Substitutions in a nanobody modelled against ribosomal protein bL21

The starting design was a 120-residue nanobody that sat across several strands of its target, the large ribosomal subunit protein bL21 of Tropheryma whipplei. Every structure and binding outcome described here was computed, and none was measured.

Target sequence: MFAVVKASGFQRLVEVGSVISIDPTNVDSGGFVHLPVLLLVDGAEVVSDPDKLRLARVSAKFLRKLRGPKVRIHKFKNKTGYHKRQGHRQGVYVFSVTSIERGD

Starting nanobody: DVQLVESGGGLVQAGGSLRLSCAASGFSSDDGSWYWGRQAPGKGREWVSFIREQKKEIAYASSVKGRFTISRDNAKNTLYLQMNNLKPEDTALYYCAKVFYYEDHSYQSWGQGTQVTVSS

The two are predicted to dock like this:
């Protein structure tokens, strides 16, 4: 069984045990995030029906924060030949998918 | 209009190989998820192999893992299934499917299928 979920504005394929990186977001008091389910694949069934997917739940547990890729920022008023710039790193949260439930 | 046309089916001996193709039209080639499903005589449909964004995310049913390989050619808007070490149990109508994502929903379009028959 696996699901396609919405994470950080993108679709991601996950199964129990998947480790995923998501832009920083609020987690609940237990360290969990719940991801909207867009597609559920369970045995012989590929489920896209919104009424069935409303009952489905995908939960992931926060593992750690990581630094993202460096992003170079060019400021207009600093347009002078070569100069050294410190890269700006955006953090990402890393989660482990703990459960995928159909809810029916 | 979304159109999906499968080809490459046929009769093959057990242990043999086939490559299925699914030519697609009526949508952009870079949007969403694809899968191969199959339906054996007298049985329900089952998914076989799934791919999102070419090779970023791939899944296989346990019955075909290690024998089948799904792939995608965006330039040709075509989905492939390489089937190796075929078994009589793989005999089925094989169909491709395209999953479209829209906001918080998804829907599917299917092809008519191509017959694969594996003789012992």
């Amino acid at each position: 069984m696996f699901a396609v979920v919405k994470a950080s504005g993108f679709q991601r394929l996950v199964e129990v045990g998947s480790v995923i990186s998501i832009d920083p977001t609020n987690v609940d008091s237990g360290g969990f995030v719940h991801l909207p389910v867009l597609l559920l694949v369970d045995g012989a069934e590929v489920v896209s029906d919104p009424d069935k997917l409303r009952l489905a739940r995908v939960s992931a547990k926060f593992l750690r924060k990581l630094r993202g890729p460096k992003v170079r920022i060019h400021k207009f008023k600093n347009k002078t030949g070569y100069h050294k710039r410190q890269g700006h790193r955006q953090g990402v949260y890393v989660f482990s998918v703990t459960s995928i439930e159909r809810g029916d | 209009d979304v159109q999906l046309v499968e080809s490459g089916g046929g009769l093959v001996q057990a242990g043999g190989s086939l490559r299925l193709s699914c030519a697609a039209s009526g949508f952009s080639s870079d949007d969403g998820s694809w899968y191969w499903g199959r339906q054996a005589p007298g049985k329900g449909r089952e998914w076989v192999s799934f791919i999102r964004e070419q090779k970023k995310e791939i899944a296989y049913a346990s019955s075909v893992k290690g024998r089948f390989t799904i792939s995608r050619d965006n330039a040709k808007n075509t989905l492939y299934l390489q089937m190796n070490n075929l078994k009589p149990e793989d005999t089925a109508l094989y169909y491709c499917a395209k999953v479209f994502y829209y906001e918080d929903h998804s829907y599917q379009s299917w092809g008519q299928g191509t017959q694969v028959t594996v003789s012992s």

Residues are numbered sequentially along each chain, without an antibody numbering scheme. The binder's Tyr35 in CDR1, Trp47 in the framework, Phe50 and Ala59 in CDR2, and Val99 and Tyr101 in CDR3 covered a hydrophobic surface formed by the target's Phe2, Val4, Leu13, Leu38, Leu39, Val41 and Val46. Polar contacts accompanied this packing, including salt bridges from binder Glu57 to target Arg12 and from binder Asp104 to target Lys6.

The first round tried S106G, removing a CDR3 hydroxyl that hydrogen-bonded to the backbone of target Leu38. The change impaired predicted binding. The variant could not be placed reliably on the target, but glycine has no side chain to make that bond and may also have loosened the loop.

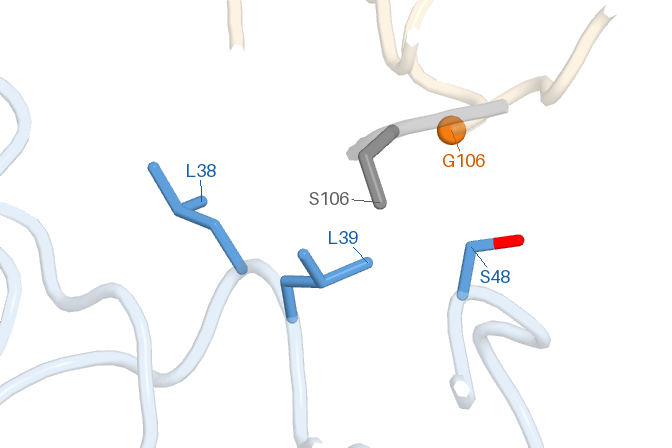
S106G overlaid on the earlier pose, with the old residue in gray, the new one in orange, and target Leu38, Leu39 and Ser48 in blue. These views use one predicted model apiece and draw its polar contacts as dashes; the text goes by what most predictions agree on, which may be fewer bonds.

F50I replaced the CDR2 ring that lay against the target's Phe2, Val4, Leu13 and Leu39. It was a setback for modelled binding, and no dependable pose emerged. Isoleucine is also hydrophobic, but its smaller, branched shape probably could not span the same patch.

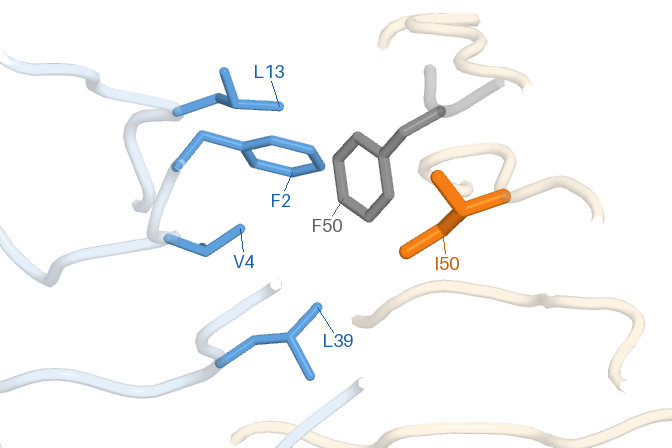
F50I beside target Phe2, Val4, Leu13 and Leu39.

S106D put a carboxylate in place of the hydroxyl bonded to the backbone of target Leu38. Predicted affinity stood below that of the starting design. The new contacts were uncertain, but a charged aspartate cannot donate a hydrogen bond as serine can, which may explain the loss.

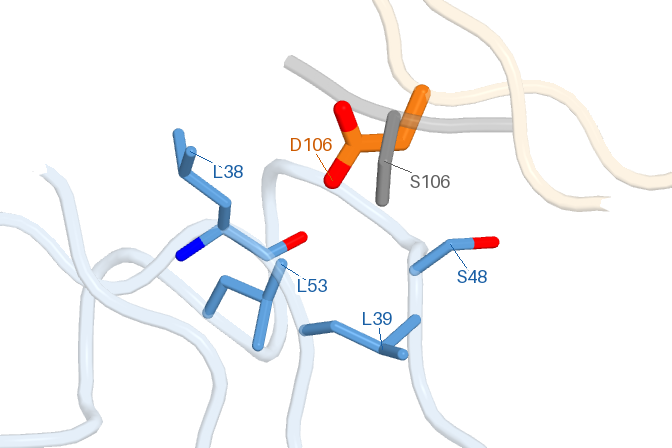
S106D overlaid on the earlier pose, with target Leu38, Leu39, Ser48 and Leu53.

E57M changed the CDR2 glutamate that paired with target Arg12, hydrogen-bonded to the backbone of Leu13 and rested against both. The swap left a weaker predicted binder with no well-defined placement. Methionine could offer packing, but neither the charge nor a comparable hydrogen bond, suggesting that the polar contacts mattered.

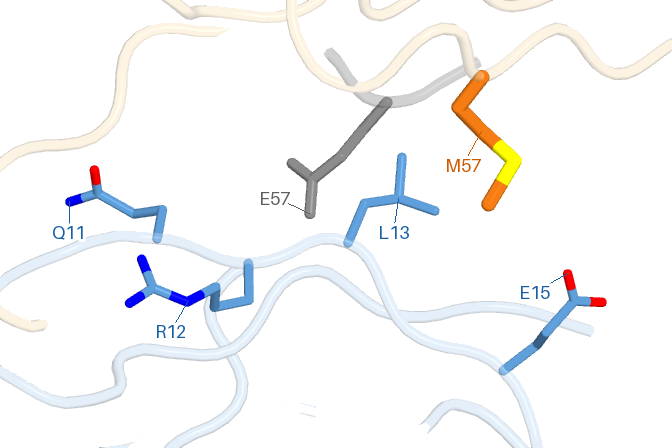
E57M with target Gln11, Arg12, Leu13 and Glu15.

Y101D exchanged the CDR3 tyrosine touching target Val4, Gln11 and Leu38 for a short acid. The modelled interaction lost strength, and its geometry was unresolved. Aspartate would give up the broad ring and bring a charge to a largely nonpolar site, either of which could be costly.

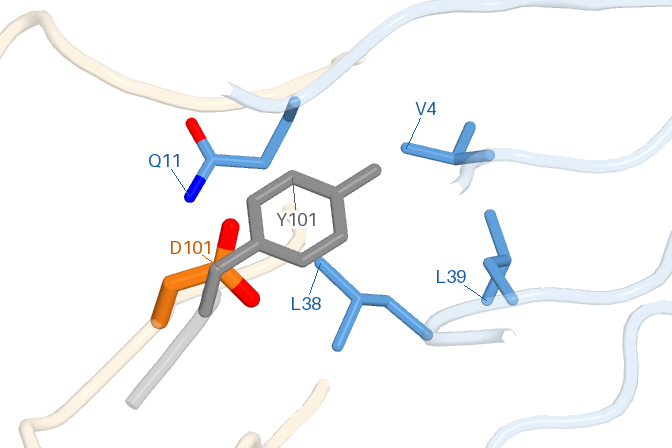
Y101D overlaid on the earlier pose, with target Val4, Gln11, Leu38 and Leu39.

Y101M offered the same target residues, Val4, Gln11 and Leu38, a flexible nonpolar side chain. This impaired computed binding and gave no trustworthy pose. Hydrophobicity alone therefore seemed insufficient, and the size or flat shape of tyrosine probably counted.

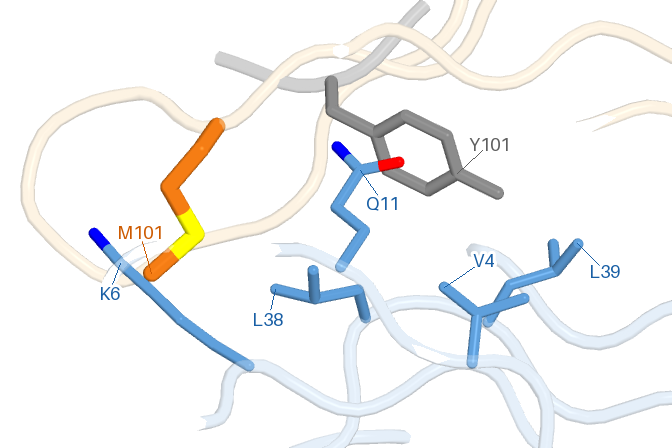
Y101M among target Val4, Lys6, Gln11, Leu38 and Leu39.

Y35F removed only the hydroxyl from the CDR1 tyrosine resting on target Val46. It was a predicted setback, with the variant's position left in doubt. The contacts did not explain this, since the hydroxyl had no identified hydrogen bond to the target.

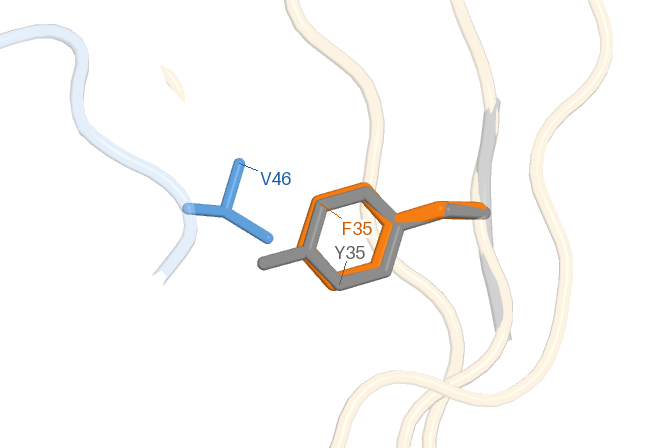
Y35F overlaid on the earlier pose, next to target Val46.

E57Q kept the shape of the glutamate engaging target Arg12 and Leu13 but removed its charge. Computed affinity fell below that of the starting design, and no clear arrangement was found. Glutamine can still form hydrogen bonds, so this result and the methionine variant both pointed to the salt bridge with Arg12.

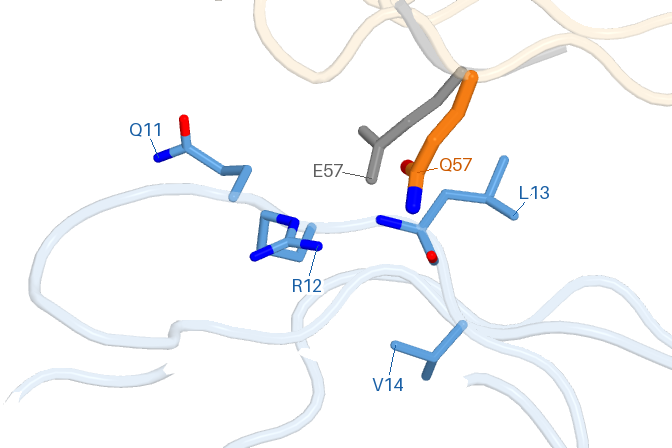
E57Q overlaid on the earlier pose, with target Gln11, Arg12, Leu13 and Val14.

V99Y enlarged the CDR3 valine that sat against target Leu39. The resulting nanobody was expected to bind more weakly. Its contacts could not be assigned, but a tyrosine may have been too bulky for a space that suited valine.

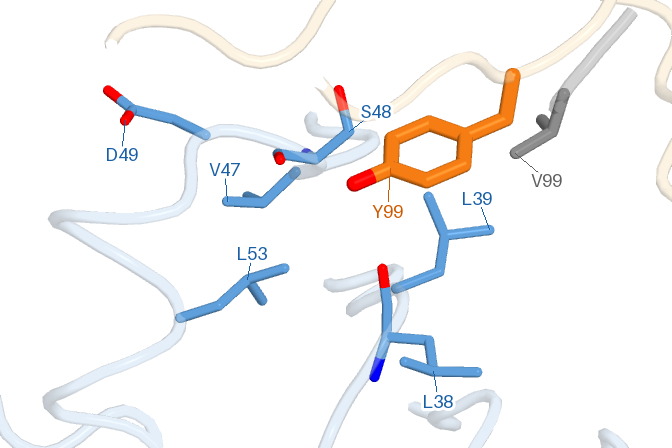
V99Y overlaid on the earlier pose, with target residues including Leu38, Leu39 and Ser48.

H105Y altered a CDR3 histidine that only grazed target Leu38 and Pro50. The predicted interaction gained strength, and this variant became the best design so far. Tyr105 now packed against Pro50, plausibly because an aromatic face pairs well with a proline ring. The salt bridge to target Lys6 also passed from binder Asp104 to Glu103, so a shift in the loop may have contributed.

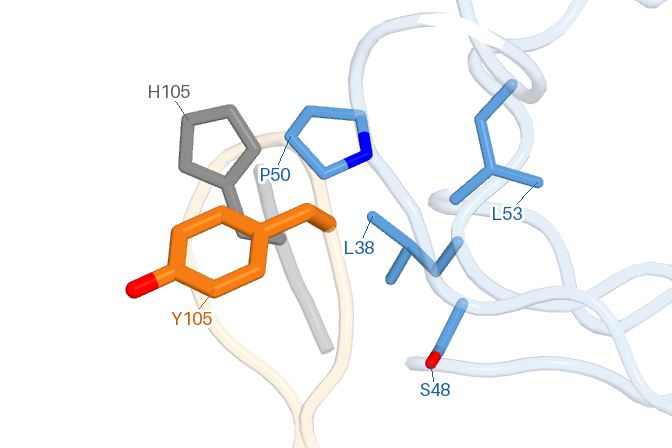
H105Y with target Leu38, Ser48, Pro50 and Leu53.

With Tyr105 carried forward, the next round tried Q108E. This CDR3 glutamine lay against target Val46 and Ser48, hydrogen-bonding to Ser48 and to the backbone of Val46. The substitution severely impaired predicted binding and left no reliable pose. Glutamate lacks the amide group's hydrogen-bond donor, so it probably broke this network while placing a charge against the target.

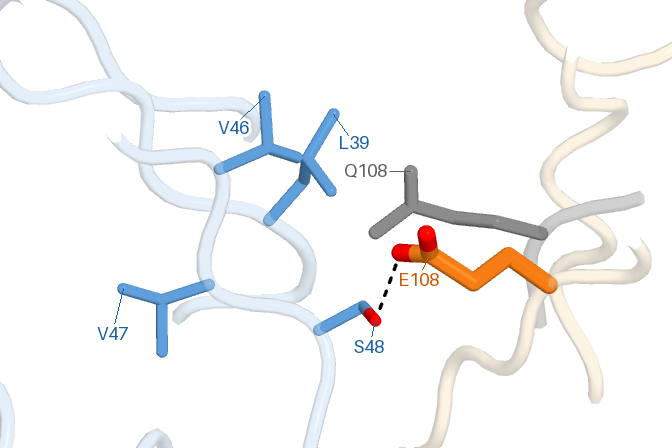
Q108E with target Leu39, Val46, Val47 and Ser48.

Y105T replaced the binder's ring on target Pro50 with a small, branched side chain. It was a large setback for modelled binding. No placement was convincing, but threonine probably could not cover the proline, consistent with tyrosine also having outperformed the smaller histidine.

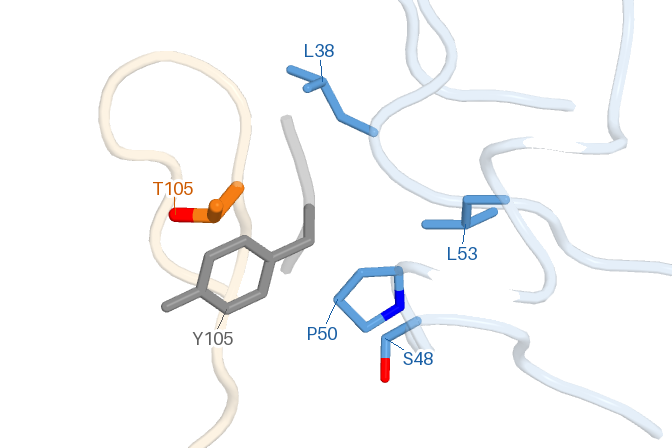
Y105T with target Leu38, Ser48, Pro50 and Leu53.

Y101E put glutamate where the binder's tyrosine met target Val4, Gln11 and Leu38. Predicted affinity stood far below that of the best design so far, and the new contacts remained unknown. Together with aspartate and methionine, this suggested a site that favors a broad aromatic surface.

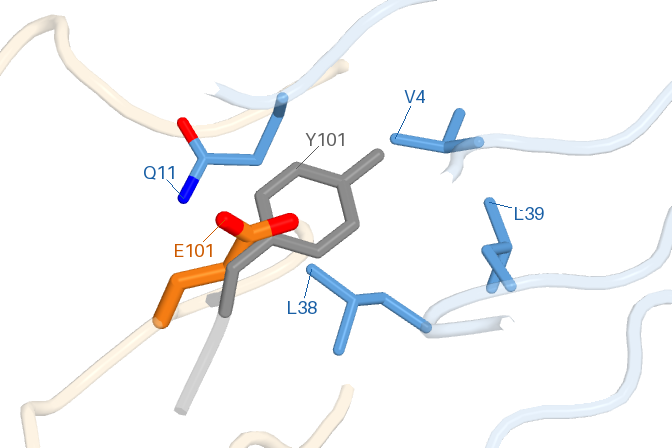
Y101E overlaid on the earlier pose, with target Val4, Gln11, Leu38 and Leu39.

R52E reversed the charge of a CDR2 arginine that touched target Gln11 and hydrogen-bonded to its backbone. The swap produced a stronger predicted binder and was kept alongside H105Y. Glu52 still touched Gln11 but lost the hydrogen bond. Binder Gln54 now bonded to both the backbone and side chain of Gln11, and binder Lys55 settled against target Phe10. Meanwhile, binder Glu46 and Trp47 lost their packing with target Ala44 and Val46, respectively. Arg52 had been close to target Arg12 in the starting design, so relief of charge repulsion was a likely reason for the gain, perhaps helped by the new CDR2 contacts.

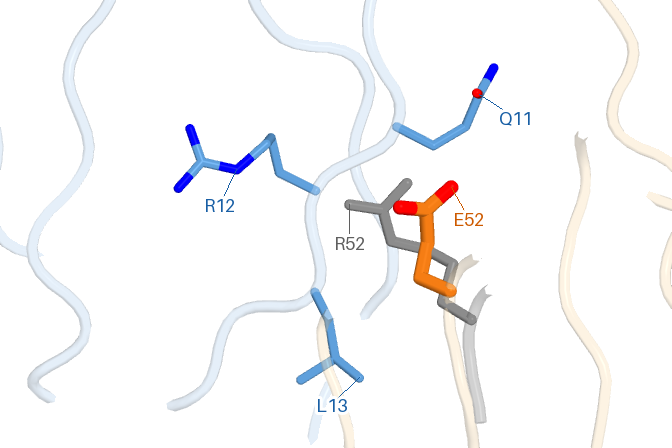
R52E beside target Gln11, Arg12 and Leu13.

S106D was then tried in the R52E/H105Y design. Here the binder's serine bonded to the backbone of target Leu38, while its own backbone bonded to the backbone and side chain of target Ser48. The modelled interaction lost a great deal of strength and had no settled geometry. As before, aspartate probably could not replace the hydroxyl, and it may have disturbed the neighboring backbone bonds too.

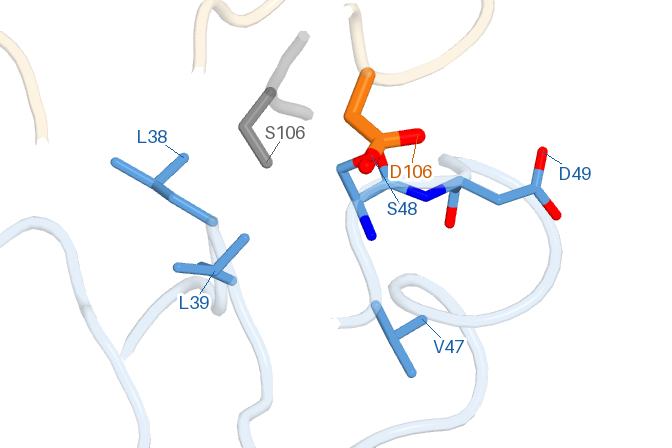
S106D overlaid on the earlier pose, with target Leu38, Leu39, Val47, Ser48 and Asp49.

S106I placed a nonpolar side chain at the same junction with target Leu38 and Ser48. It sharply impaired computed binding, and the variant could not be positioned with confidence. Bulk may have added to the cost, but what isoleucine shared with glycine and aspartate was the absence of serine's hydroxyl.

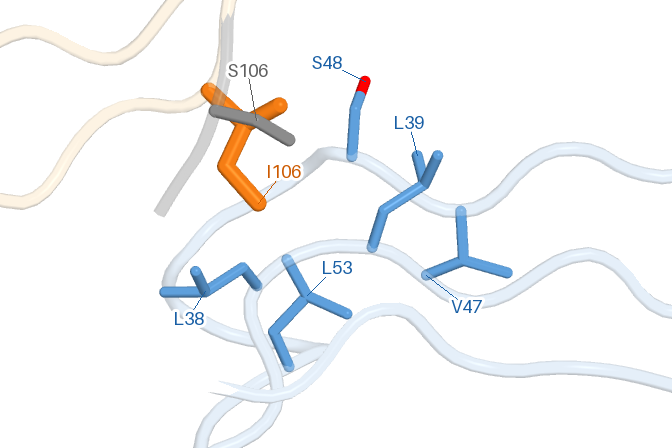
S106I with target Leu38, Leu39, Val47, Ser48 and Leu53.

Y107R changed a CDR3 tyrosine that made only glancing contact with target Ser48. It improved predicted binding over the best design so far and was retained. Arg107 likewise just brushed Ser48, so the contacts offered no explanation for the gain.

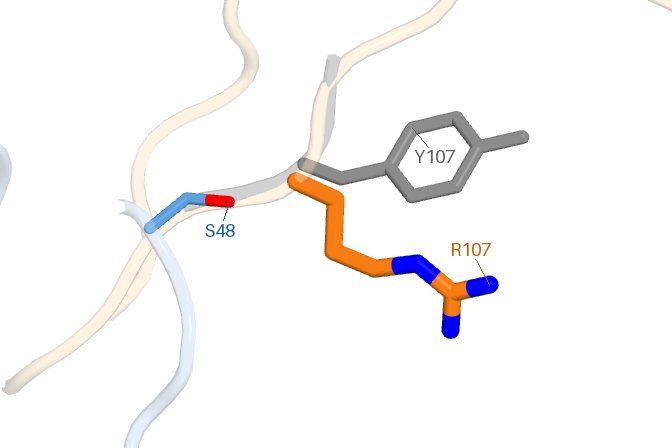
Y107R next to target Ser48.

The best design overall was R52E/H105Y/Y107R. Its predicted binding ranked far above that of the starting design, although confidence in its modelled interface was only moderate.

Final nanobody: DVQLVESGGGLVQAGGSLRLSCAASGFSSDDGSWYWGRQAPGKGREWVSFIEEQKKEIAYASSVKGRFTISRDNAKNTLYLQMNNLKPEDTALYYCAKVFYYEDYSRQSWGQGTQVTVSS

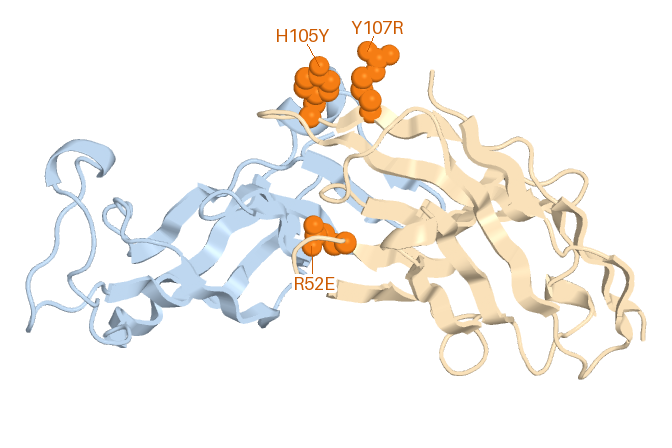
The whole final complex, with the target in pale blue, the binder in pale orange, and the side chains changed by R52E/H105Y/Y107R as orange spheres.

Taken together, the predictions favored a binder that covers the target's hydrophobic strands with well-fitted side chains: Phe50 over target Phe2, Val4, Leu13 and Leu39, Tyr101 over Val4, Gln11 and Leu38, Tyr35 on Val46, and a compact Val99 on Leu39. They also favored Tyr105 against target Pro50. Binder Trp47 covered target Phe2 and Val41 but was never varied. Among the binder's polar positions, the preferences were Glu57 paired with target Arg12, glutamate over arginine at nearby position 52, and Ser106 and Gln108 for hydrogen bonds to the target backbone at Leu38 and Val46. Arginine was preferred at binder position 107 for reasons that remained unclear.

The predictions argued against replacing the binder's rings at 50, 101 and 105 with nonaromatic side chains, putting a bulky residue at 99, neutralizing 57, or removing the hydroxyls at 35 and 106. Negative charge suited the binder near target Arg12, but was disfavored at 101, 106 and 108, where the target appeared to want an aromatic surface or a hydrogen-bond donor.